Researcher: The target is an SCP2 domain-containing protein from unclassified Spirochaetota.

Target sequence: MKFKLLLYILGRKLIKKANSDAEFKKKVSEKNCVVQIKTADNKKGRYYTFSNGTVTSTGGIAQNPAVSLVWKDAKTAFDAMKSGKTMEALQNGSLKLEGDGATALWFAGIAKEAK

Starting binder sequence: DEEEEDEDEEEEMDEEEIKKIKKGMDKSLNAAFEFLEQARRRRGGGGSDEDEEAETQLILLQVLLAMFEALRDALDELLEDE

Here is the predicted structure of the unmutated complex.
Amino acid sequence: MKFKLLLYILGRKLIKKANSDAEFKKKVSEKNCVVQIKTADNKKGRYYTFSNGTVTSTGGIAQNPAVSLVWKDAKTAFDAMKSGKTMEALQNGSLKLEGDGATALWFAGIAKEAK
Amino acid sequence: DEEEEDEDEEEEMDEEEIKKIKKGMDKSLNAAFEFLEQARRRRGGGGSDEDEEAETQLILLQVLLAMFEALRDALDELLEDE
């Protein structure tokens, strides 16, 4: 439940930054791709679309994202974020990467620049 | 049914829950920093190298760290509007 809210808040931060900071918008325009964060059963997720410097955030599951961060389930994701046990989630396979790792790293750079 | 939609659920978090989430994100950042520092100190030599799973884990960690910094900043902005 709160998992989807956190993903929404992240999207709002990225969109606000892209609309207010020309340097950030220029960096976002470097790629046209879809980055997804979802649960393994495909029932909960959100994806972020980067197109020509524009960022959009959409609830649900994208069919052809460039990369997905896949959590075992929404409770596991939210509990890990709240408790700080994200290293455990990586080590026991509760969070996995599917798709293009280079795009994931680009997304990390964009998120880092959003402050 | 195993499928439930909480469409009428409130989309807001109170200050106490936001503080807990920020604290959890701080723990994750500190743990990740220590893990990355250990990885940098380890030599790749010694006859063993290449582990694609380890590289994928580092990518995931970097993405999580970046997301958490952005989320923490966004959550601070929400608190300022109050």

Modeller: All structures and binding outcomes here are computer predictions, not measurements.

Researcher: The first trial changes the binder's S to N at position 28. What happens?

Modeller: The substitution is predicted to stabilize the complex and is kept. In binder helix 2, S28 hydrogen-bonds to target T86 and the backbone of G84. N28 still bonds to T86 and rests against G84, but now reaches the backbone of target A80, M81, K85 and T86. Its longer amide side chain, both donor and acceptor, probably suits this exposed backbone better than a short hydroxyl.

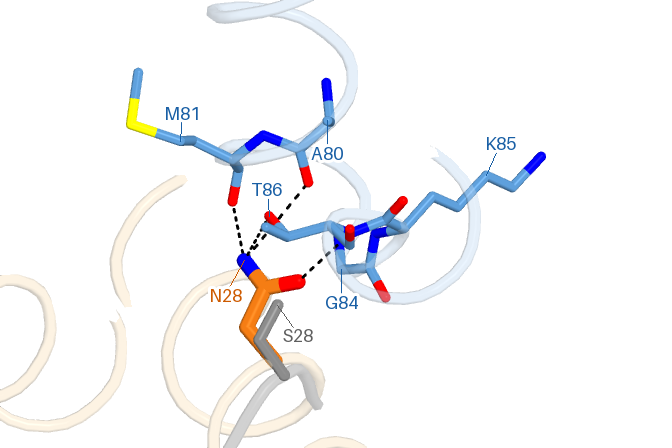
S to N at position 28, with the old side chain gray, the new one orange, and target A80, M81, G84, K85 and T86 blue. These views use one predicted model apiece and draw its polar contacts as dashes; the text goes by what most predictions agree on, which may be fewer bonds.

Researcher: What about D to F at position 6 with F to Y at position 35?

Modeller: Predicted affinity is about the same, so neither is kept. In binder helix 1, D6 has no stable contact, whereas F6 lies against target L5 and Y8. In helix 2, Y35 retains target M87 but loses Q91. The effects may be small or may cancel.

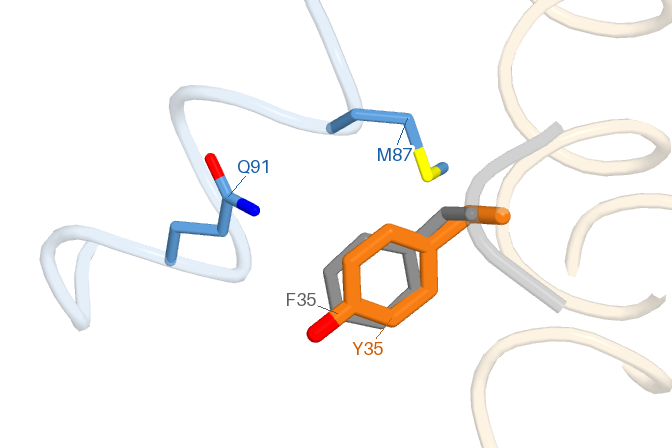
F to Y at position 35, beside target M87 and Q91.

Researcher: And D to F at position 6 with E to V at position 37?

Modeller: The complex is predicted to be about as stable as before, and both are set aside. Binder F6 reaches only target Y8, while position 37 in helix 2 makes no lasting contact with either side chain.

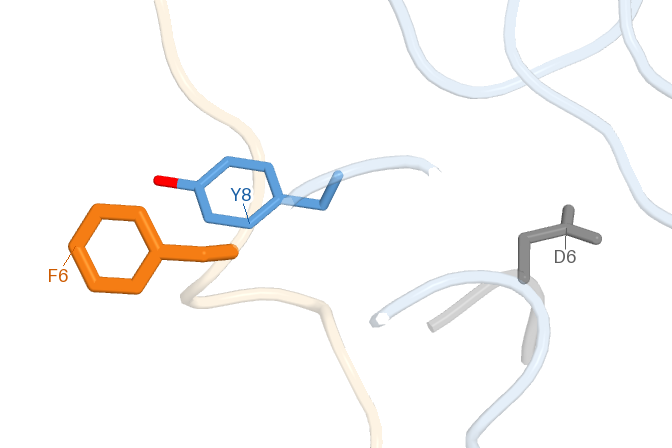
D to F at position 6 near target Y8, with the old binder overlaid on the new pose.

Researcher: Suppose we combine D to F at position 6, D to T at position 14 and F to Y at position 35.

Modeller: Predicted affinity is essentially unchanged, and none carries forward. Binder F6 finds no steady partner this time, nor does loop position 14. Y35 keeps target Q91 and loses M87, the reverse of its earlier behavior, suggesting that neither ring has a firmly defined seat.

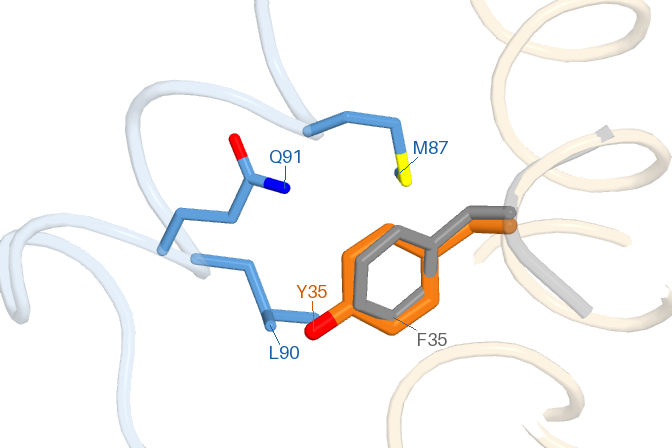
F to Y at position 35, with target M87, L90 and Q91.

Researcher: Next come K to S at position 20, F to Y at position 68, D to T at position 73 and L to I at position 78.

Modeller: Together they leave predicted stability level and are not adopted. In binder helix 3, Y68 preserves the ring's contacts with target M81 and T86 and adds a hydrogen bond to T86. However, T73 loses the salt bridge to target K13, and S20 in helix 2 largely withdraws from target K82. I78 touches target I9 as leucine does. Gains and losses may balance.

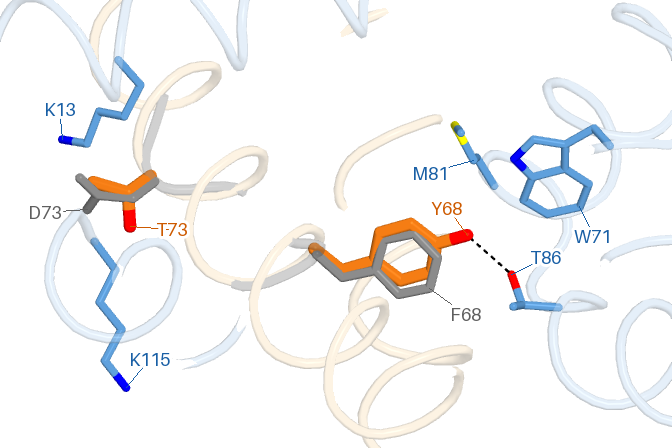
F to Y at position 68 and D to T at position 73, with target K13, W71, M81, T86 and K115.

Researcher: How about F to Y at position 35, A to L at position 39, F to Y at position 68 and E to G at position 69?

Modeller: Predicted affinity is higher, and all four enter the best design so far. Binder Y68 again hydrogen-bonds to target T86, Y35 keeps M87 but loses Q91, and L39 has no regular partner. G69 removes a side chain that only grazes target K112 and K115. The new bond may help, but both tyrosines also appear in neutral trials, so no single substitution earns the credit.

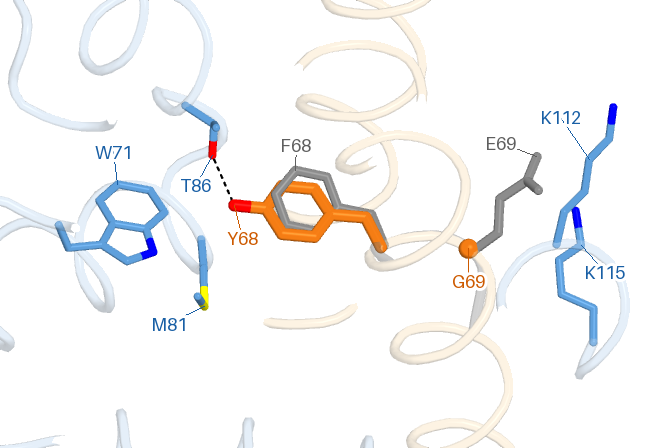
F to Y at position 68 and E to G at position 69, with target W71, M81, T86, K112 and K115.

Researcher: What follows from N to I at position 28, A to I at position 31 and A to L at position 74?

Modeller: They are predicted to destabilize the complex greatly and are discarded. Binder I28 still sits against target G84 and T86, but its hydrocarbon side chain cannot make asparagine's hydrogen bonds. I31 loses a faint contact with target M87, while L74 adds target I9 alongside K13. Losing the N28 network is the likeliest cause, though it is not isolated here.

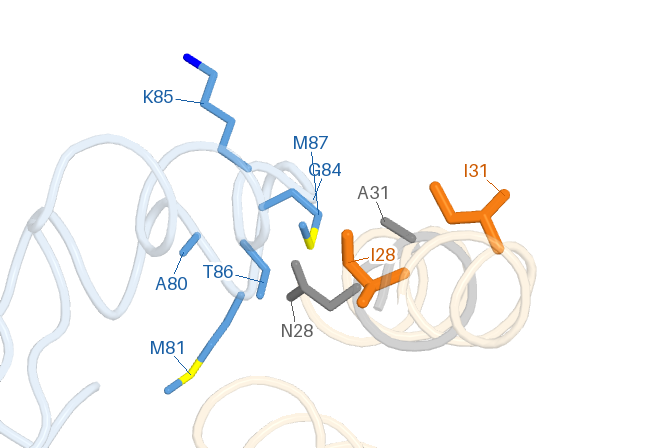
N to I at position 28 and A to I at position 31, with target A80, M81 and G84 through M87.

Researcher: What does L to E at position 71 do alone?

Modeller: It lowers predicted affinity, so leucine stays. From binder helix 3, L71 nestles against target L6, I9 and L10. E71 loses I9 and brings a carboxylate to a nonpolar patch, where shedding its water is probably costly. Binder E17 also loses its salt bridge to target K2.

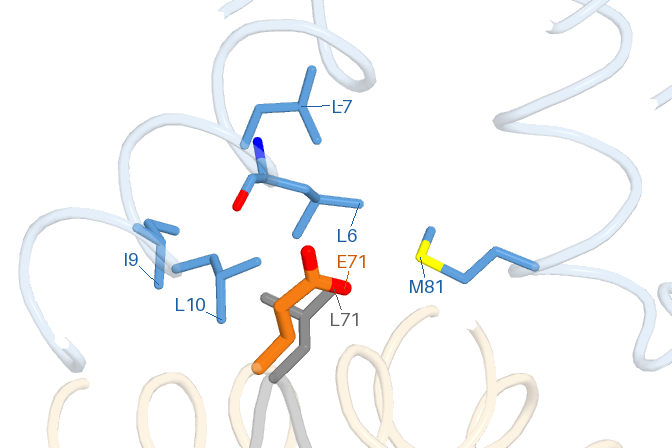
L to E at position 71, among target L6, L7, I9, L10 and M81.

Researcher: And E to D at position 10, E to R at position 11 and L to F at position 71?

Modeller: This set is predicted to destabilize the complex and is dropped. Binder D10 gains target K2 and L5, while R11 gives up K2. F71 is hydrophobic, yet loses target I9 just as glutamate does. Shape may therefore matter here too, although the helix 1 substitutions could contribute.

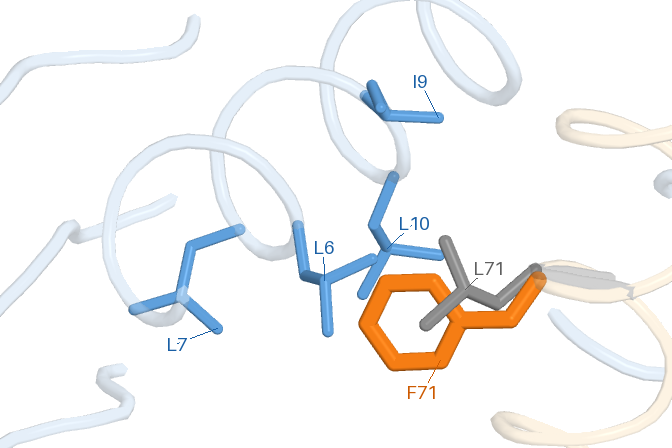
L to F at position 71, beside target L6, L7, I9 and L10.

Researcher: Take I to R at position 21, K to L at position 27, Y to W at position 35 and E to G at position 77.

Modeller: Predicted affinity is far lower, and none is retained. The variant cannot be placed reliably, so only the old contacts offer clues. Binder I21 lies against target L6, F78 and K82, a partly greasy, partly positive site that probably disfavors arginine. G77 cannot preserve the salt bridge to target K13 and may loosen its helix. The substitutions at binder 27 and 35, near target G84 and M87 respectively, could also matter.

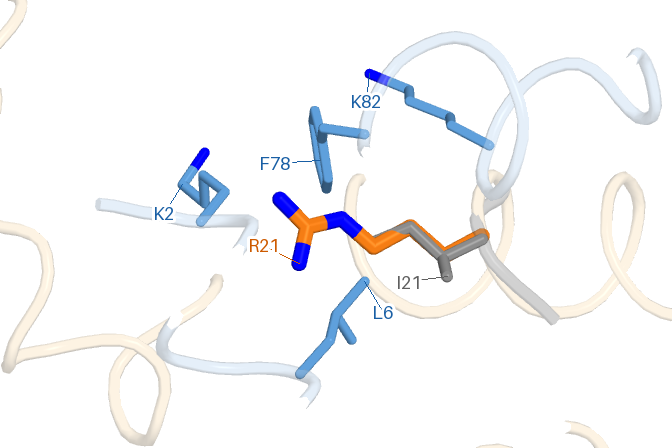
I to R at position 21, overlaid on the earlier pose, with target K2, L6, F78 and K82.

Researcher: What about A to M at position 31 and Y to H at position 35?

Modeller: Predicted stability holds steady, and the best design so far stands. The longer binder M31 makes fuller contact with target M87, which H35 also touches. Extra contact with that methionine does not necessarily bring a gain.

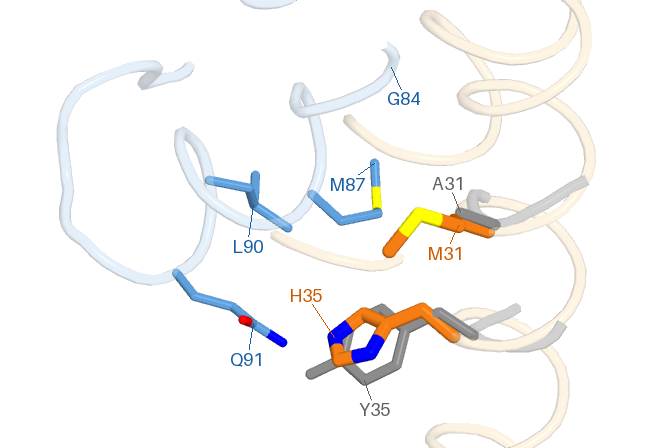
Y to H at position 35 and A to M at position 31, with target G84, M87, L90 and Q91.

Researcher: How do Y to I at position 35 and Q to Y at position 62 fare?

Modeller: The pair is predicted to destabilize the complex and is left out. Both positions keep their target partners, M87 and L105 respectively. Nearby, binder I59 loses target L97 and G101, while other helix 3 contacts appear. The bulky Y62 may shift that helix, but the contacts give no clear explanation.

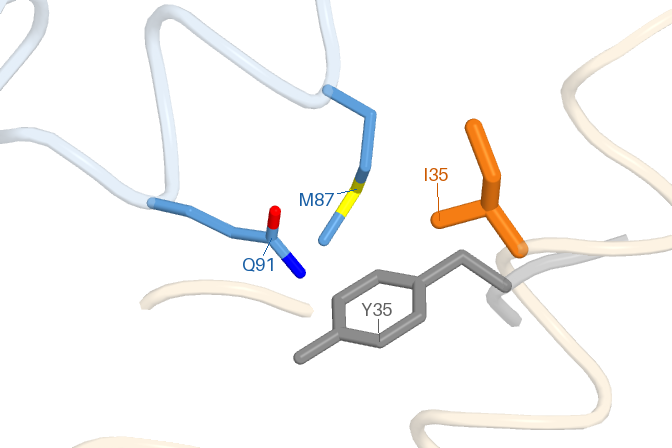
Y to I at position 35, near target M87 and Q91.

Researcher: Now consider D to F at position 6 with E to I at position 10.

Modeller: Predicted affinity rises, and both are carried forward. Neither acidic residue has a consistent partner beforehand. Now binder F6 meets target K4, L5 and Y8, while I10 covers target L5, Y8, I9 and R12. Binder E7 also gains a hydrogen bond to target Y8. About a helical turn apart, the new side chains plausibly form one hydrophobic face. Earlier combinations containing F6 bring no gain, which points to I10 or the pairing.

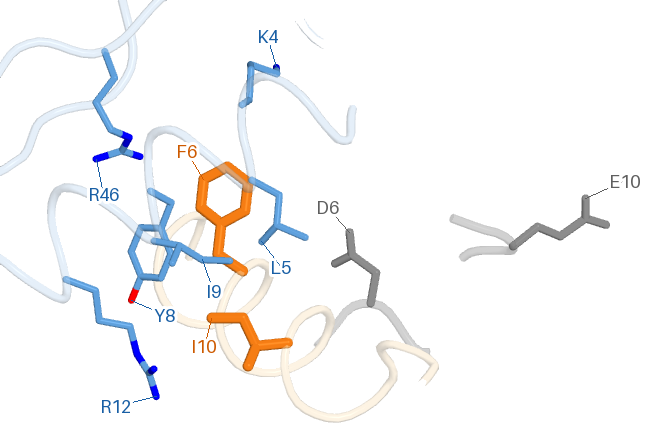
E to I at position 10 and D to F at position 6, with the old binder overlaid on the new pose beside target K4, L5, Y8, I9, R12 and R46.

Researcher: What of E to L at position 7, E to L at position 9, E to K at position 17 and A to S at position 66?

Modeller: They are predicted to destabilize the complex, so none stays. Binder L7 forfeits a hydrogen bond to target Y8 and a salt bridge to R12, and K17 loses the bridge to target K82. L9 adds target M1, and S66 bonds to the backbone of target A108. These gains apparently cannot replace acidic partners for the target's positive residues.

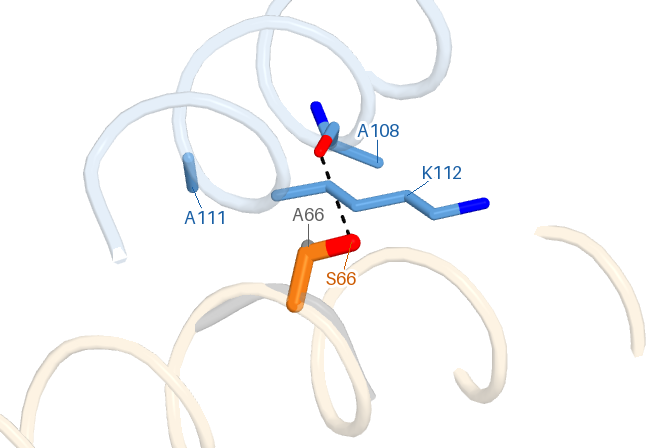
A to S at position 66, with target A108, A111 and K112.

Researcher: Next are M to E at position 25, K to H at position 27, N to H at position 28 and D to E at position 73.

Modeller: Predicted affinity falls sharply, and the set is rejected. No dependable bound arrangement emerges. Binder E25 would put charge where methionine meets target M81, and H28 may not reproduce asparagine's bonds to the target backbone. Binder K27 only brushes the target, and E73 keeps the charge that pairs with target K13, so those positions seem less likely causes.

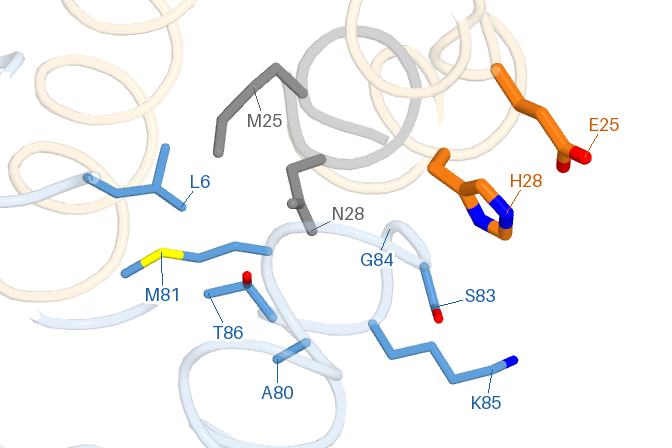
N to H at position 28 and M to E at position 25, overlaid on the earlier pose, with target L6, A80, M81 and S83 through T86.

Researcher: And E to D at position 5, M to L at position 13 and D to T at position 73?

Modeller: Predicted affinity is lower, and these are dropped. Binder position 5 has no stable contact either way, and loop residue L13 retains target L5. T73 still touches target K13 and K115 but loses the K13 salt bridge, while binder E77 loses its bridge to target K16. Weaker charge pairing is a plausible cause, perhaps offset in the earlier neutral trial containing T73.

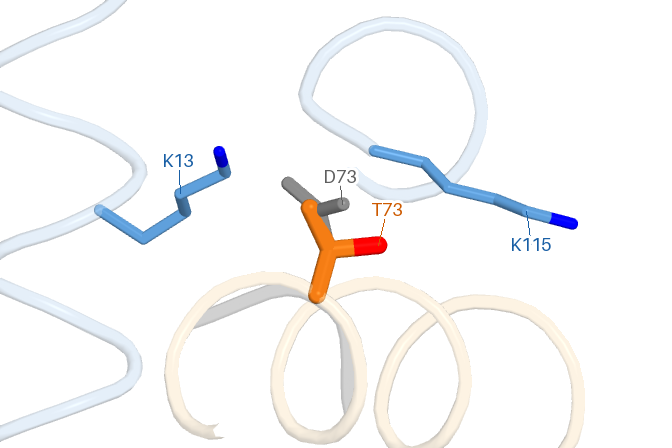
D to T at position 73, beside target K13 and K115.

Researcher: What if M to L at position 13 and D to T at position 73 come with L to A at position 60?

Modeller: That combination is predicted to destabilize the complex and is not kept. Binder L60 in helix 3 fits among target L69, L90, L95, K96 and L97, whereas A60 reaches only L97, probably leaving a hydrophobic pocket underfilled. L13 keeps target L5, but T73 again loses its salt bridge, so alanine's share is uncertain.

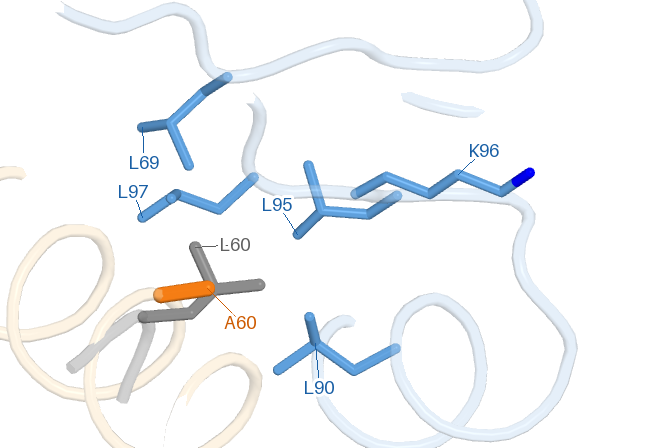
L to A at position 60, among target L69, L90, L95, K96 and L97.

Researcher: What happens with D to S at position 1, A to L at position 32 and L to S at position 61?

Modeller: These are predicted to stabilize the complex, and all are kept. Binder position 1 remains without a steady partner. L32 offers target M87 a larger hydrophobic side chain, while S61 leaves M87 and only skims L90. Binder Q57 gains a hydrogen bond to the backbone of target L90, and binder V63 and M67 gain target A108 and F107 respectively. Moving bulk from helix 3 to helix 2 may improve the fit, though no substitution is isolated.

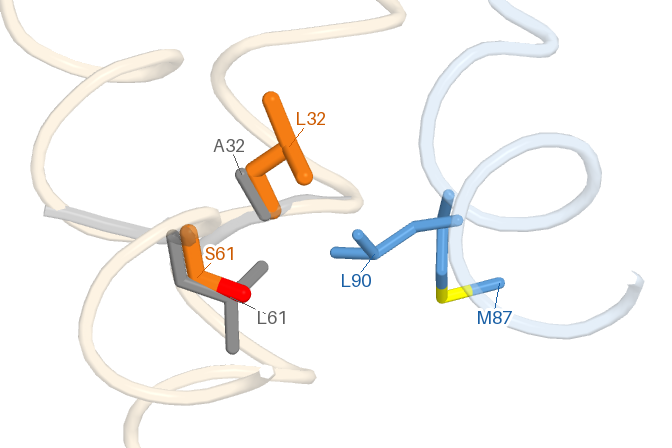
A to L at position 32 and L to S at position 61, with target M87 and L90.

Researcher: Which design is best overall?

Modeller: The one from that last trial, with predicted affinity far above the starting binder's and a confidently modelled interface. It carries S1, F6, I10, N28, L32, Y35, L39, S61, Y68 and G69.

Final sequence: SEEEEFEDEIEEMDEEEIKKIKKGMDKNLNALFEYLEQLRRRRGGGGSDEDEEAETQLILSQVLLAMYGALRDALDELLEDE

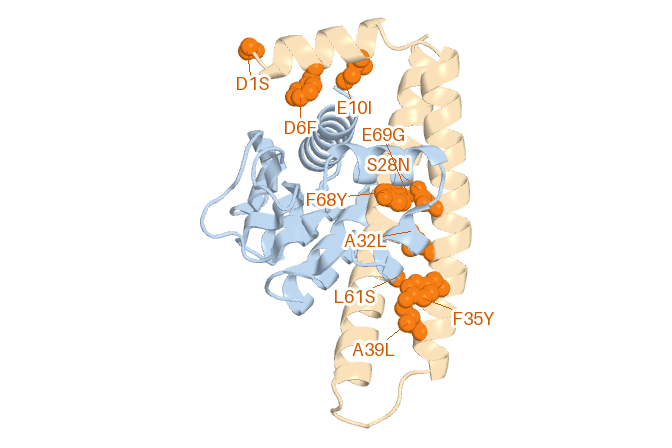
The final complex, with the target pale blue, the binder pale orange and side chains that differ from the start as orange spheres.

Researcher: So what does this target want from a binder?

Modeller: The predictions favor a hydrophobic face on binder helix 3, built from L60, V63, L64, M67 and L71, with leucine at 71 meeting target I9 and L10. Helix 2 contributes nonpolar I21, M25 and L32 against target F78, M81 and M87, and the F6 and I10 pair extends the interface over target L5 and Y8.

They also favor well-placed polar groups. Binder N28, bonding to the target backbone around G84, is the only gain isolated by a single substitution. Y68 offers a hydroxyl to target T86, and acidic E7, D73 and E77 pair with target R12, K13 and K16.

They disfavor charge at binder position 71. With less certainty, because the substitutions come in groups, they also disfavor charge at 21 or 25, an aromatic ring at 71, a small side chain at 60, replacing N28, and removing the acidic partners of the target's basic residues.